# Editing a minibinder against a DUF2511 domain-containing protein

The target is a DUF2511 domain-containing protein from Pseudomonadota.

Target sequence: MKNWFIVLAVACAASPAVAQDFPGAMIADFYMENFSTPKGWTLSYKGNERGTQVFVMDRDLDAFPQPGFLQPIEQLRRVMCGDEALKAMIAAGTIVRVDARDKQDGKTSVTKGPQLTRC

Starting binder sequence: SEEEKKKIIRQMKKYLRAILEIMEDSLDELEENGPDEEVIKKIEEMTPIFLIMMKALLKRLRQ

Predicted structure:
Amino acid sequence: MKNWFIVLAVACAASPAVAQDFPGAMIADFYMENFSTPKGWTLSYKGNERGTQVFVMDRDLDAFPQPGFLQPIEQLRRVMCGDEALKAMIAAGTIVRVDARDKQDGKTSVTKGPQLTRC
Amino acid sequence: SEEEKKKIIRQMKKYLRAILEIMEDSLDELEENGPDEEVIKKIEEMTPIFLIMMKALLKRLRQ
């Protein structure tokens, strides 16, 4: 099952997209394979935007209401800075960001998040 | 657990296959187009990140 995501990404991307995003794509796969998110949140990888590895946190706020101050960046910081490998990648110069994609009242909205540049 | 260790090995194989393809494509680009600083820099930057990940996964495999 896990080979499907890598094989499909490599095959579908025709190499140029994978080459453009490789460090980020591997980091994102490691993150999503090894760490959980709060209930109703789903993390996905958007891509590389000018050197920043961008994730999207999909939040179903209709099914799982959240406290107003709970932020995706704090989830990302806790995981990225708490794990030895991910922390080392931040220290090596990896820049990450997570945008919130919220479903509320049947409507979807996107809020750009801040960058994580150091632990 | 034995199942968790098999997962780690599968992850390592997945990342190895991906980096090999990217490295070959990048080297083909250099061969075809001559030295390109952006391609060389890309290769230089992704190599240590790959090694950091592989070392971390090997450490987990030992535990």

All structures and binding outcomes here are computed predictions, not experimental measurements.

## Trial 1: M53H

Met53, on the binder's second helix, rests against the target's Met26, Phe30 and Met89. Following M53H, the binder is predicted to bind far less tightly than the reference, meaning the best design so far, which here is the starting sequence.

The variant cannot be placed reliably on the target, so its contacts are unknown. A rigid, polar histidine ring probably makes a poor substitute for a flexible chain among three hydrophobic neighbors. The edit is dropped.

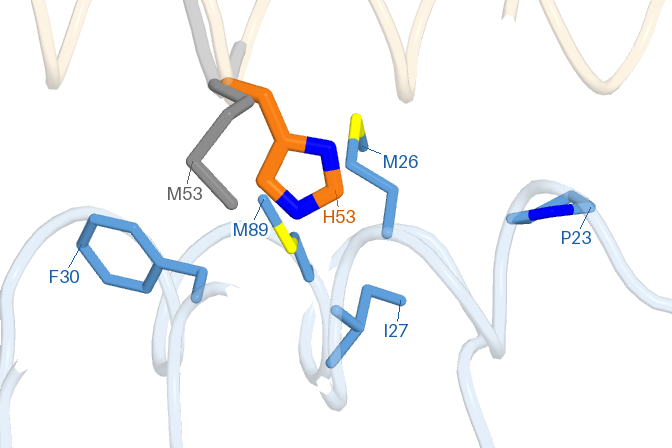
M53H overlaid on the reference pose, with the old side chain in gray, the new one in orange and target residues including Met26, Phe30 and Met89 in blue. Only one of the repeated predictions is pictured each time, with dashes for its possible hydrogen bonds; some don't hold up in repeat predictions, and the text doesn't count them.

## Trial 2: I22S+M53F

Binder Ile22, on the first helix, touches target Val18 and Phe22, while binder Met53 meets target Met26, Phe30 and Met89. Compared with the reference, I22S+M53F is predicted to reduce affinity.

No dependable pose emerges. One edit removes hydrophobic surface and the other adds a stiff ring, but this trial cannot separate their effects. The reference stands.

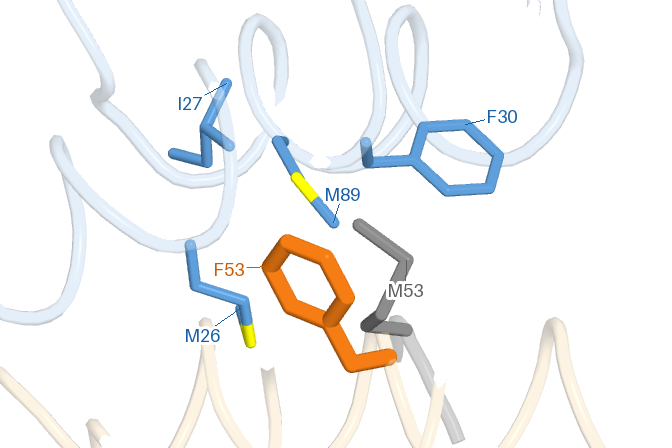
M53F overlaid on the reference pose, beside target Met26, Ile27, Phe30 and Met89.

## Trial 3: R60V

Near the end of the binder's second helix, Arg60 forms a hydrogen bond with target Asn34. Given R60V, binding is expected to be greatly diminished.

The modelled complex is too uncertain to show new contacts. Valine has neither arginine's reach nor its hydrogen-bond donors, and it is less comfortable in a helix, all of which may contribute. Arg60 stays.

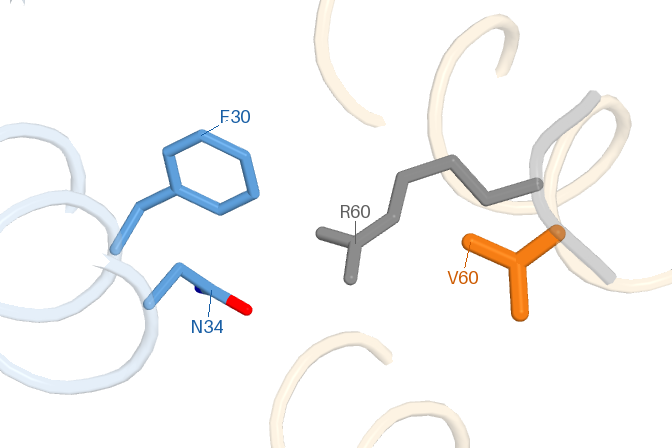
R60V superimposed on the reference pose, with target Phe30 and Asn34.

## Trial 4: Q11E+Y15E

On the binder's first helix, Gln11 grazes target Glu33 and Asn34. Binder Tyr15 lies against target Met26, Asp29 and Phe30, hydrogen bonding to Asp29 and the backbone of Phe30. For Q11E+Y15E, the prediction is a large loss in affinity.

There is no trustworthy pose. The pair removes a well-connected ring and brings two negative charges toward acidic target residues, so either edit could be responsible. Neither is kept.

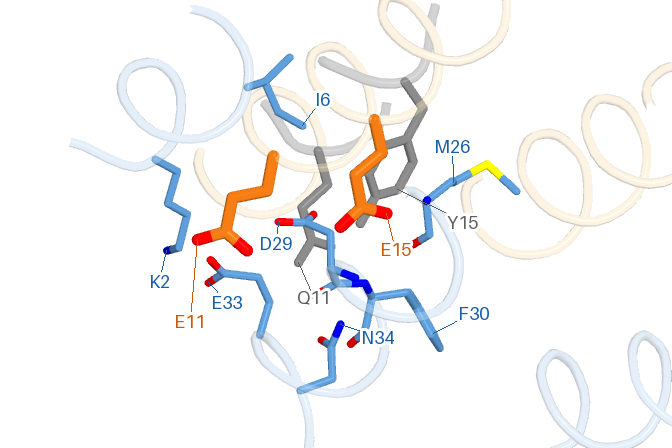
Q11E+Y15E overlaid on the reference pose, near target Met26, Asp29, Phe30, Glu33 and Asn34.

## Trial 5: Q11K

This edit changes only binder Gln11, with its light contact to target Glu33 and Asn34. Following Q11K, the binder is expected to hold the target less tightly.

Lysine might seem a natural partner for Glu33, but there is no reliable structure in which to check for a salt bridge or find the cause of the loss. Gln11 remains.

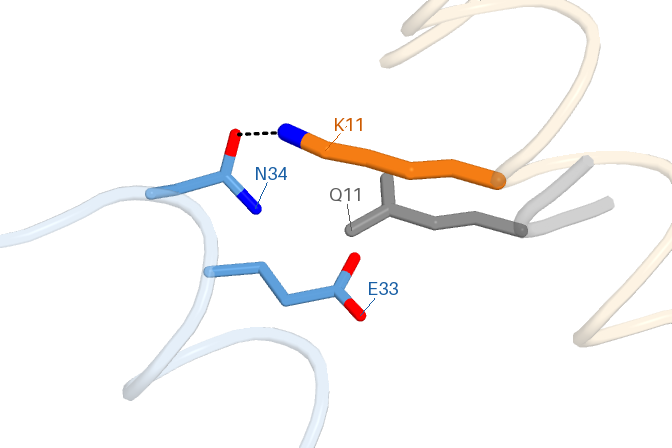
Q11K beside target Glu33 and Asn34.

## Trial 6: R17E

Arg17, on the binder's first helix, has no consistent contact with the target. Relative to the reference, R17E is predicted to lower affinity.

The variant's placement is uncertain, and contacts do not explain the result. Reversing a charge could alter longer-range attraction or the stability of the binder itself. The edit is set aside.

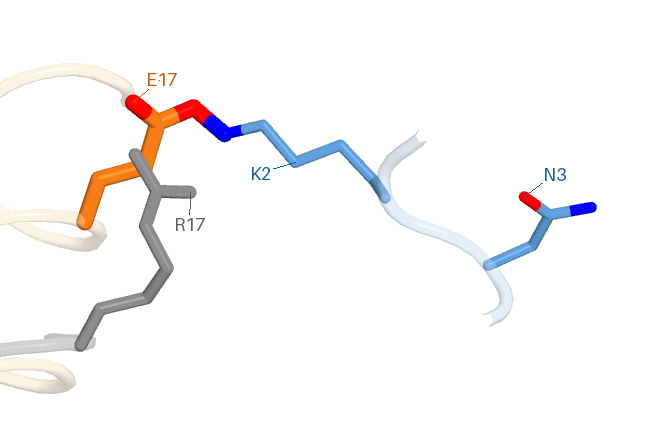
R17E with target Lys2 and Asn3.

## Trial 7: Q11Y+I19Y

Binder Gln11 brushes target Glu33 and Asn34, and two turns along the helix, Ile19 leans on target Phe22. Given Q11Y+I19Y, the expectation is much weaker binding.

No clear arrangement is predicted for the complex. Either tyrosine might crowd the interface or bury a hydroxyl without a partner, though neither is tested alone. The reference is unchanged.

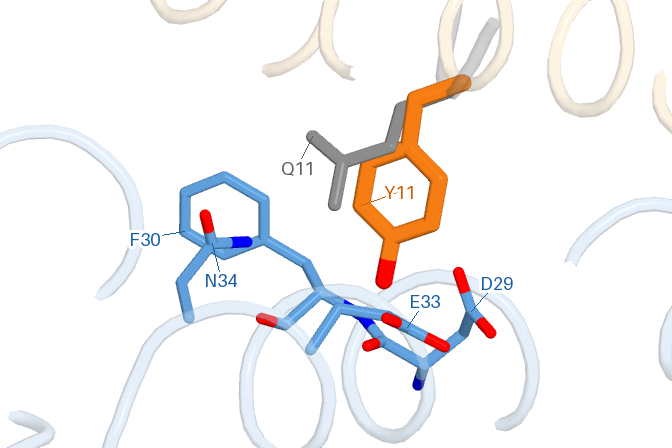
Q11Y overlaid on the reference pose, with target Asp29, Phe30, Glu33 and Asn34.

## Trial 8: Y15F

Y15F removes the hydroxyl from binder Tyr15, which contacts target Met26, Asp29 and Phe30 and hydrogen bonds to the latter two. Against the target, this variant shows a large computed loss in affinity.

Although the ring survives, the binder no longer has a well-defined pose. Since only the hydroxyl differs, its hydrogen bonding is probably central to what tyrosine does here. Tyr15 stays.

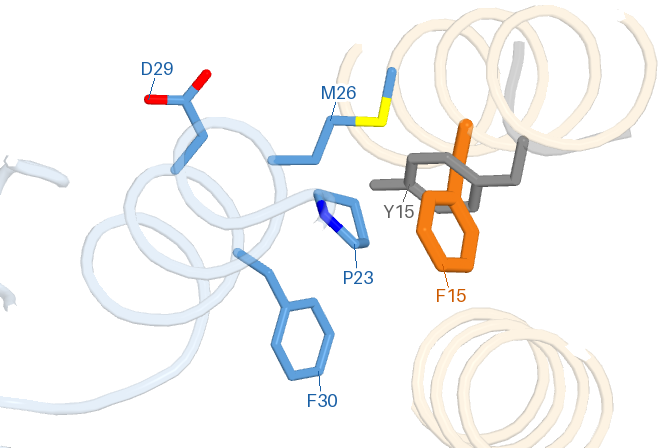
Y15F among target Pro23, Met26, Asp29 and Phe30.

## Trial 9: K14M

Next door on the binder, Lys14 makes a salt bridge with target Asp29. Following K14M, the binder is predicted to bind less tightly.

The new contacts cannot be read with confidence. Methionine is similarly long but uncharged, so losing the salt bridge is the likely cost. The starting design remains the reference.

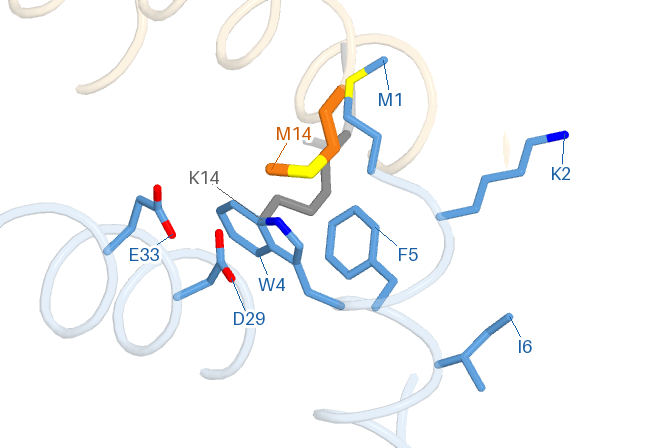
K14M with target residues including Lys2, Trp4, Asp29 and Glu33.

## Trial 10: M46N

Met46, on the binder's second helix, sits against target Phe22. Compared with the reference, M46N is predicted to enhance affinity.

Asn46 still touches target Phe22, but the binder shifts its position and its Lys7 gains a salt bridge to target Glu33. The shorter side chain may let the helices settle more favorably, with effects well away from the edit. M46N is carried forward in the new reference.

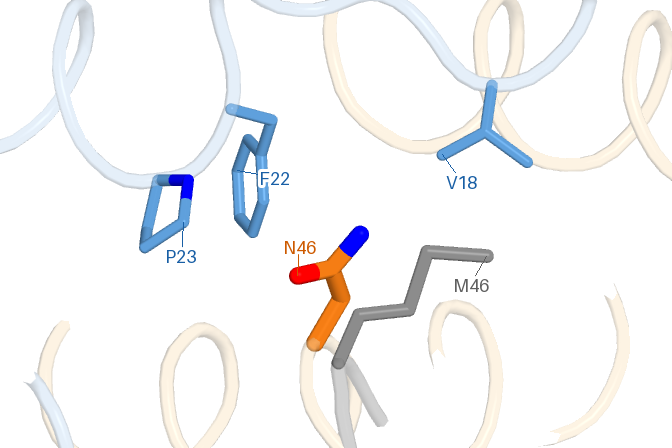
M46N beside target Val18, Phe22 and Pro23.

## Trial 11: I22S

In the shifted pose, binder Ile22 contacts target Ala19 and Phe22. Given I22S, binding is expected to improve.

Ser22 keeps only the contact with target Phe22. A small polar residue may fit this edge of the interface more easily than a branched hydrophobic one. The result also casts suspicion on M53F in trial 2, although that binder lacked M46N. I22S joins the reference.

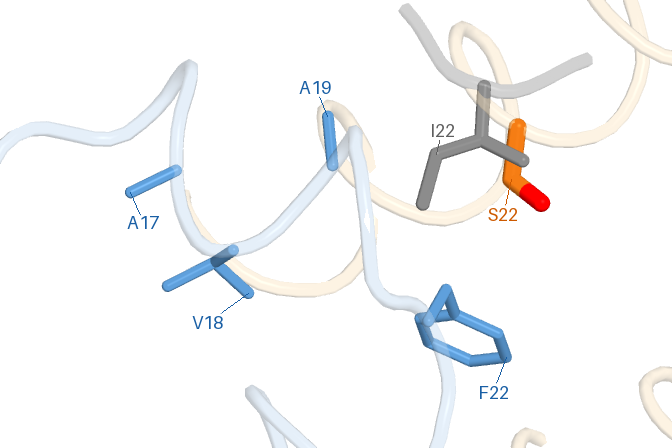
I22S near target Ala17, Val18, Ala19 and Phe22.

## Trial 12: I19V

Binder Ile19 also rests on target Phe22, and valine shortens it by one carbon. For variant I19V, the computed result is a large loss in affinity.

Val19 still reaches target Phe22. Binder Tyr15 and Asn46 pick up packing with target Phe30 and Pro23, respectively, while binder Lys7 loses its packing against target Glu33. These changes do not readily explain so large a drop, though a looser fit around position 19 is possible. The edit is dropped.

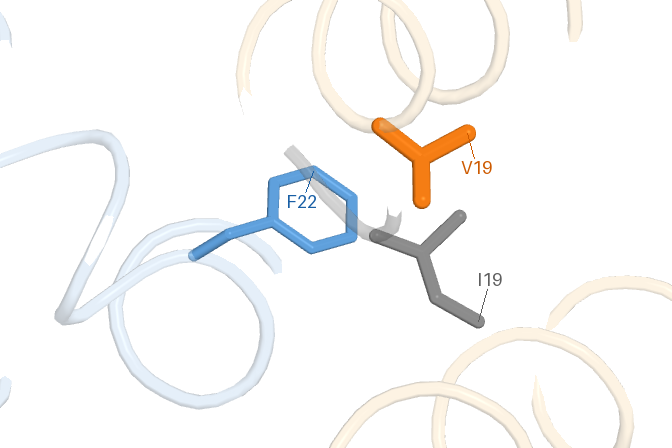
I19V against target Phe22.

## Trial 13: A18M+I19F

On the binder's first helix, Ala18 touches target Val18, and Ile19 touches target Phe22. Following A18M+I19F, the binder is predicted to bind more tightly.

Met18 now lies against target Ala25 and Met26, Phe19 meets target Phe22, and binder Tyr15 gains packing with target Phe30. The larger hydrophobic side chains probably fill the interface more fully, but the credit cannot be divided between them. Both enter the reference.

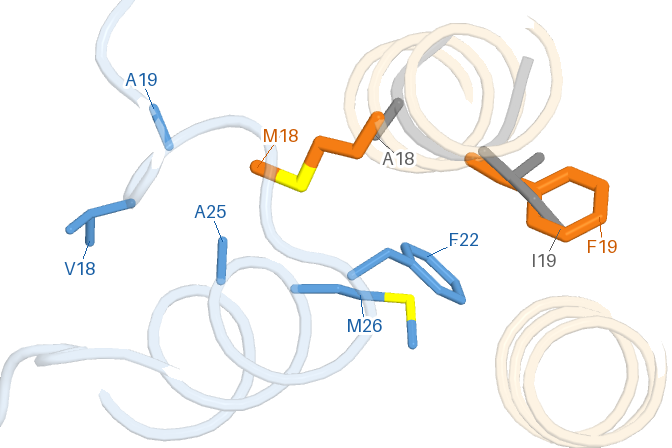
A18M+I19F with target Val18, Ala19, Phe22, Ala25 and Met26.

## Trial 14: M53F

Binder Met53 still nestles among target Met26, Phe30 and Met89. On its own, M53F is predicted to reduce affinity relative to the reference.

Phe53 keeps those partners and adds target Ala85. Contacts shuffle elsewhere: binder Gln11 gains a hydrogen bond to target Asn34, for example, while binder Lys7 loses its salt bridge to target Glu33 and binder Ile52 leaves Ala85. The rigid ring may nudge the binder out of its preferred fit. Met53 is retained.

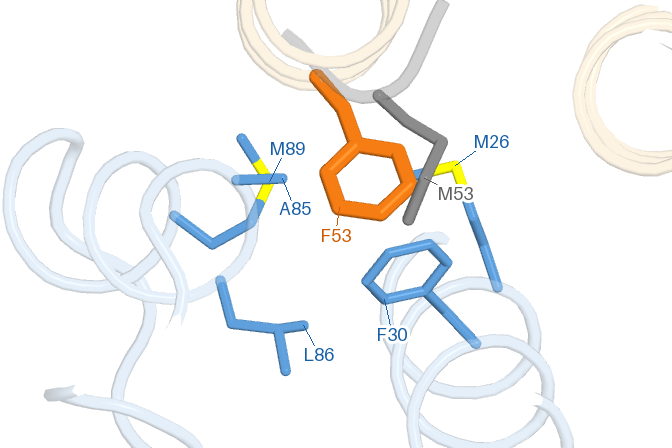
M53F among target Met26, Phe30, Ala85, Leu86 and Met89.

## Trial 15: E21Y+R60S

Glu21, on the binder's first helix, makes no lasting target contact. Binder Arg60 by now lies against target Phe30, hydrogen bonds to Asn34 and forms a salt bridge with Asp83. Given E21Y+R60S, binding is expected to fall sharply.

The variant has no convincing pose. Losing arginine's reach and charge is the likelier cause, in line with R60V, though E21Y may contribute. Neither edit is kept.

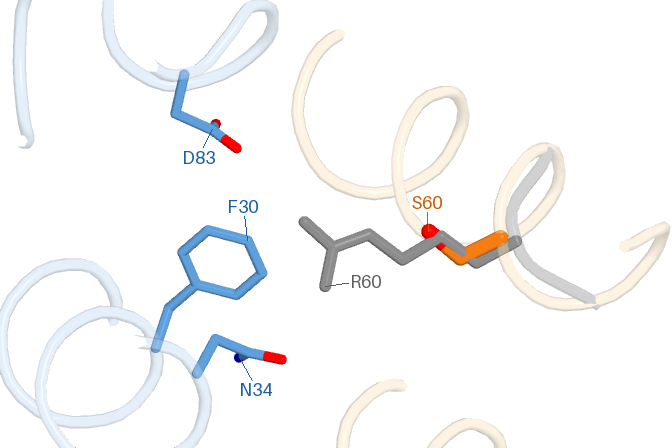
R60S superimposed on the reference pose, with target Phe30, Asn34 and Asp83.

## Trial 16: K59Y

Lys59, on the binder's second helix, forms a salt bridge with target Glu84. For K59Y, the prediction is essentially no change in affinity.

Tyr59 finds no regular partner on the target. The salt bridge appears to be worth little, perhaps because water competes well for charges at the rim of an interface. With no clear gain, the reference keeps Lys59.

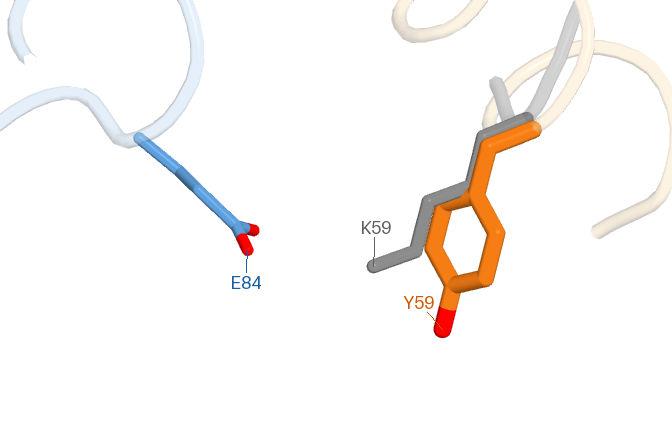
K59Y beside target Glu84.

## Trial 17: Y15M

Binder Tyr15 continues to contact target Met26, Asp29 and Phe30, with hydrogen bonds to Asp29 and the Phe30 backbone. Following Y15M, the binder is predicted to bind far less tightly.

Met15 touches target Met26 and Phe30 but loses Asp29 and the hydrogen bonds. Despite some new contacts elsewhere, binder Lys7 gives up its salt bridge to target Glu33, and binder Arg60 its hydrogen bond to target Asn34. As with Y15F, hydrophobic contact alone seems insufficient. The reference stands.

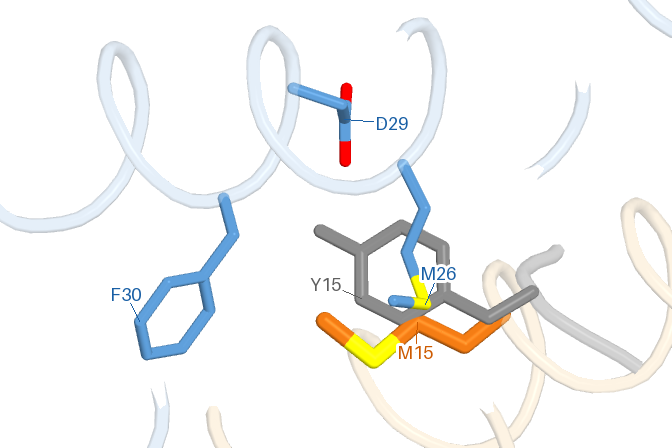
Y15M with target Met26, Asp29 and Phe30.

## Trial 18: K42R+M53Y

On the binder's second helix, Lys42 has no persistent target partner, while Met53 sits among target Met26, Phe30 and Met89. Compared with the reference, K42R+M53Y is predicted to reduce affinity greatly.

Arg42 likewise finds no partner. Tyr53 keeps methionine's contacts and adds target Ile27 and Leu86, while binder Ile52 loses touch with target Met89. A bulky ring carrying a hydroxyl into hydrophobic surroundings is the probable problem, although K42R is not tested separately. Both edits are dropped.

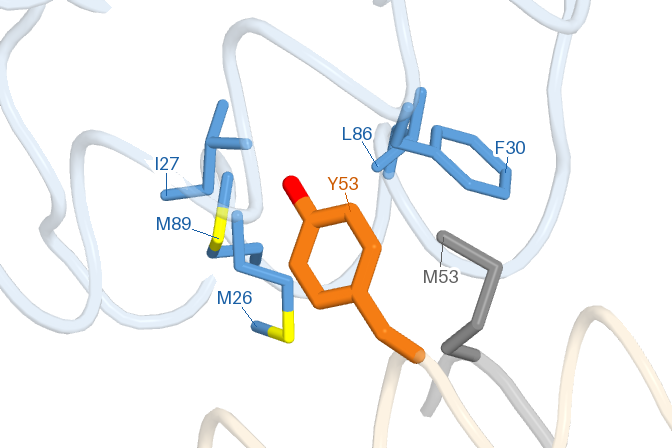
M53Y among target Met26, Ile27, Phe30, Leu86 and Met89.

## The best design: A18M+I19F+I22S+M46N

The reference established in trial 13 is the best of the series. It is predicted to bind far more tightly than the starting design, and its interface is modelled with confidence.

Final binder sequence: SEEEKKKIIRQMKKYLRMFLESMEDSLDELEENGPDEEVIKKIEENTPIFLIMMKALLKRLRQ

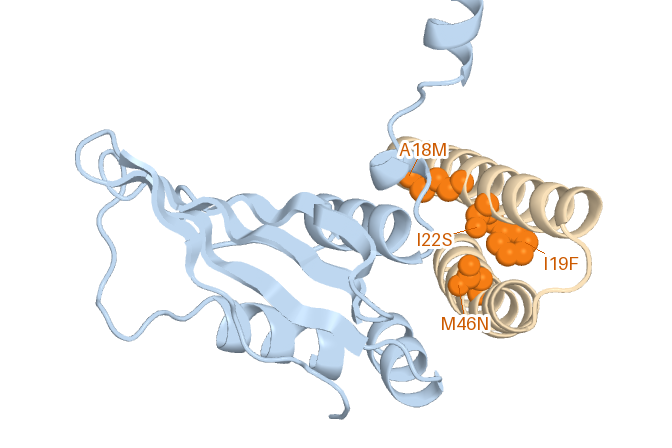
The final complex, with the target in pale blue, the binder in pale orange and the side chains of A18M+I19F+I22S+M46N as orange spheres.

## What this target wants from a binder

The predictions favor three anchors on the binder, all bordering target Phe30. Position 15 calls for tyrosine, which supplies both a ring for packing and a hydroxyl for hydrogen bonding near target Asp29. Position 53 suits a flexible, hydrophobic methionine between target Met26 and Met89. Position 60 favors arginine, long and charged enough to engage target Asn34 and Asp83.

Around target Phe22, the favored binder mixes sizes. Smaller polar residues do well at positions 22 and 46, while Met18 and Phe19 together provide hydrophobic bulk against target Phe22, Ala25 and Met26. Salt bridges appear unequal: binder Lys14 with target Asp29 is worth preserving, whereas binder Lys59 with target Glu84 seems dispensable.

The predictions argue against rings at binder position 53, shortening position 19 to valine, or replacing Tyr15 or Arg60. They also disfavor Q11K and R17E, even though those positions make little or no direct contact. Extra contacts alone are a poor guide, since the variants with phenylalanine or tyrosine at position 53 touch more target residues from that site and are still predicted to bind more weakly.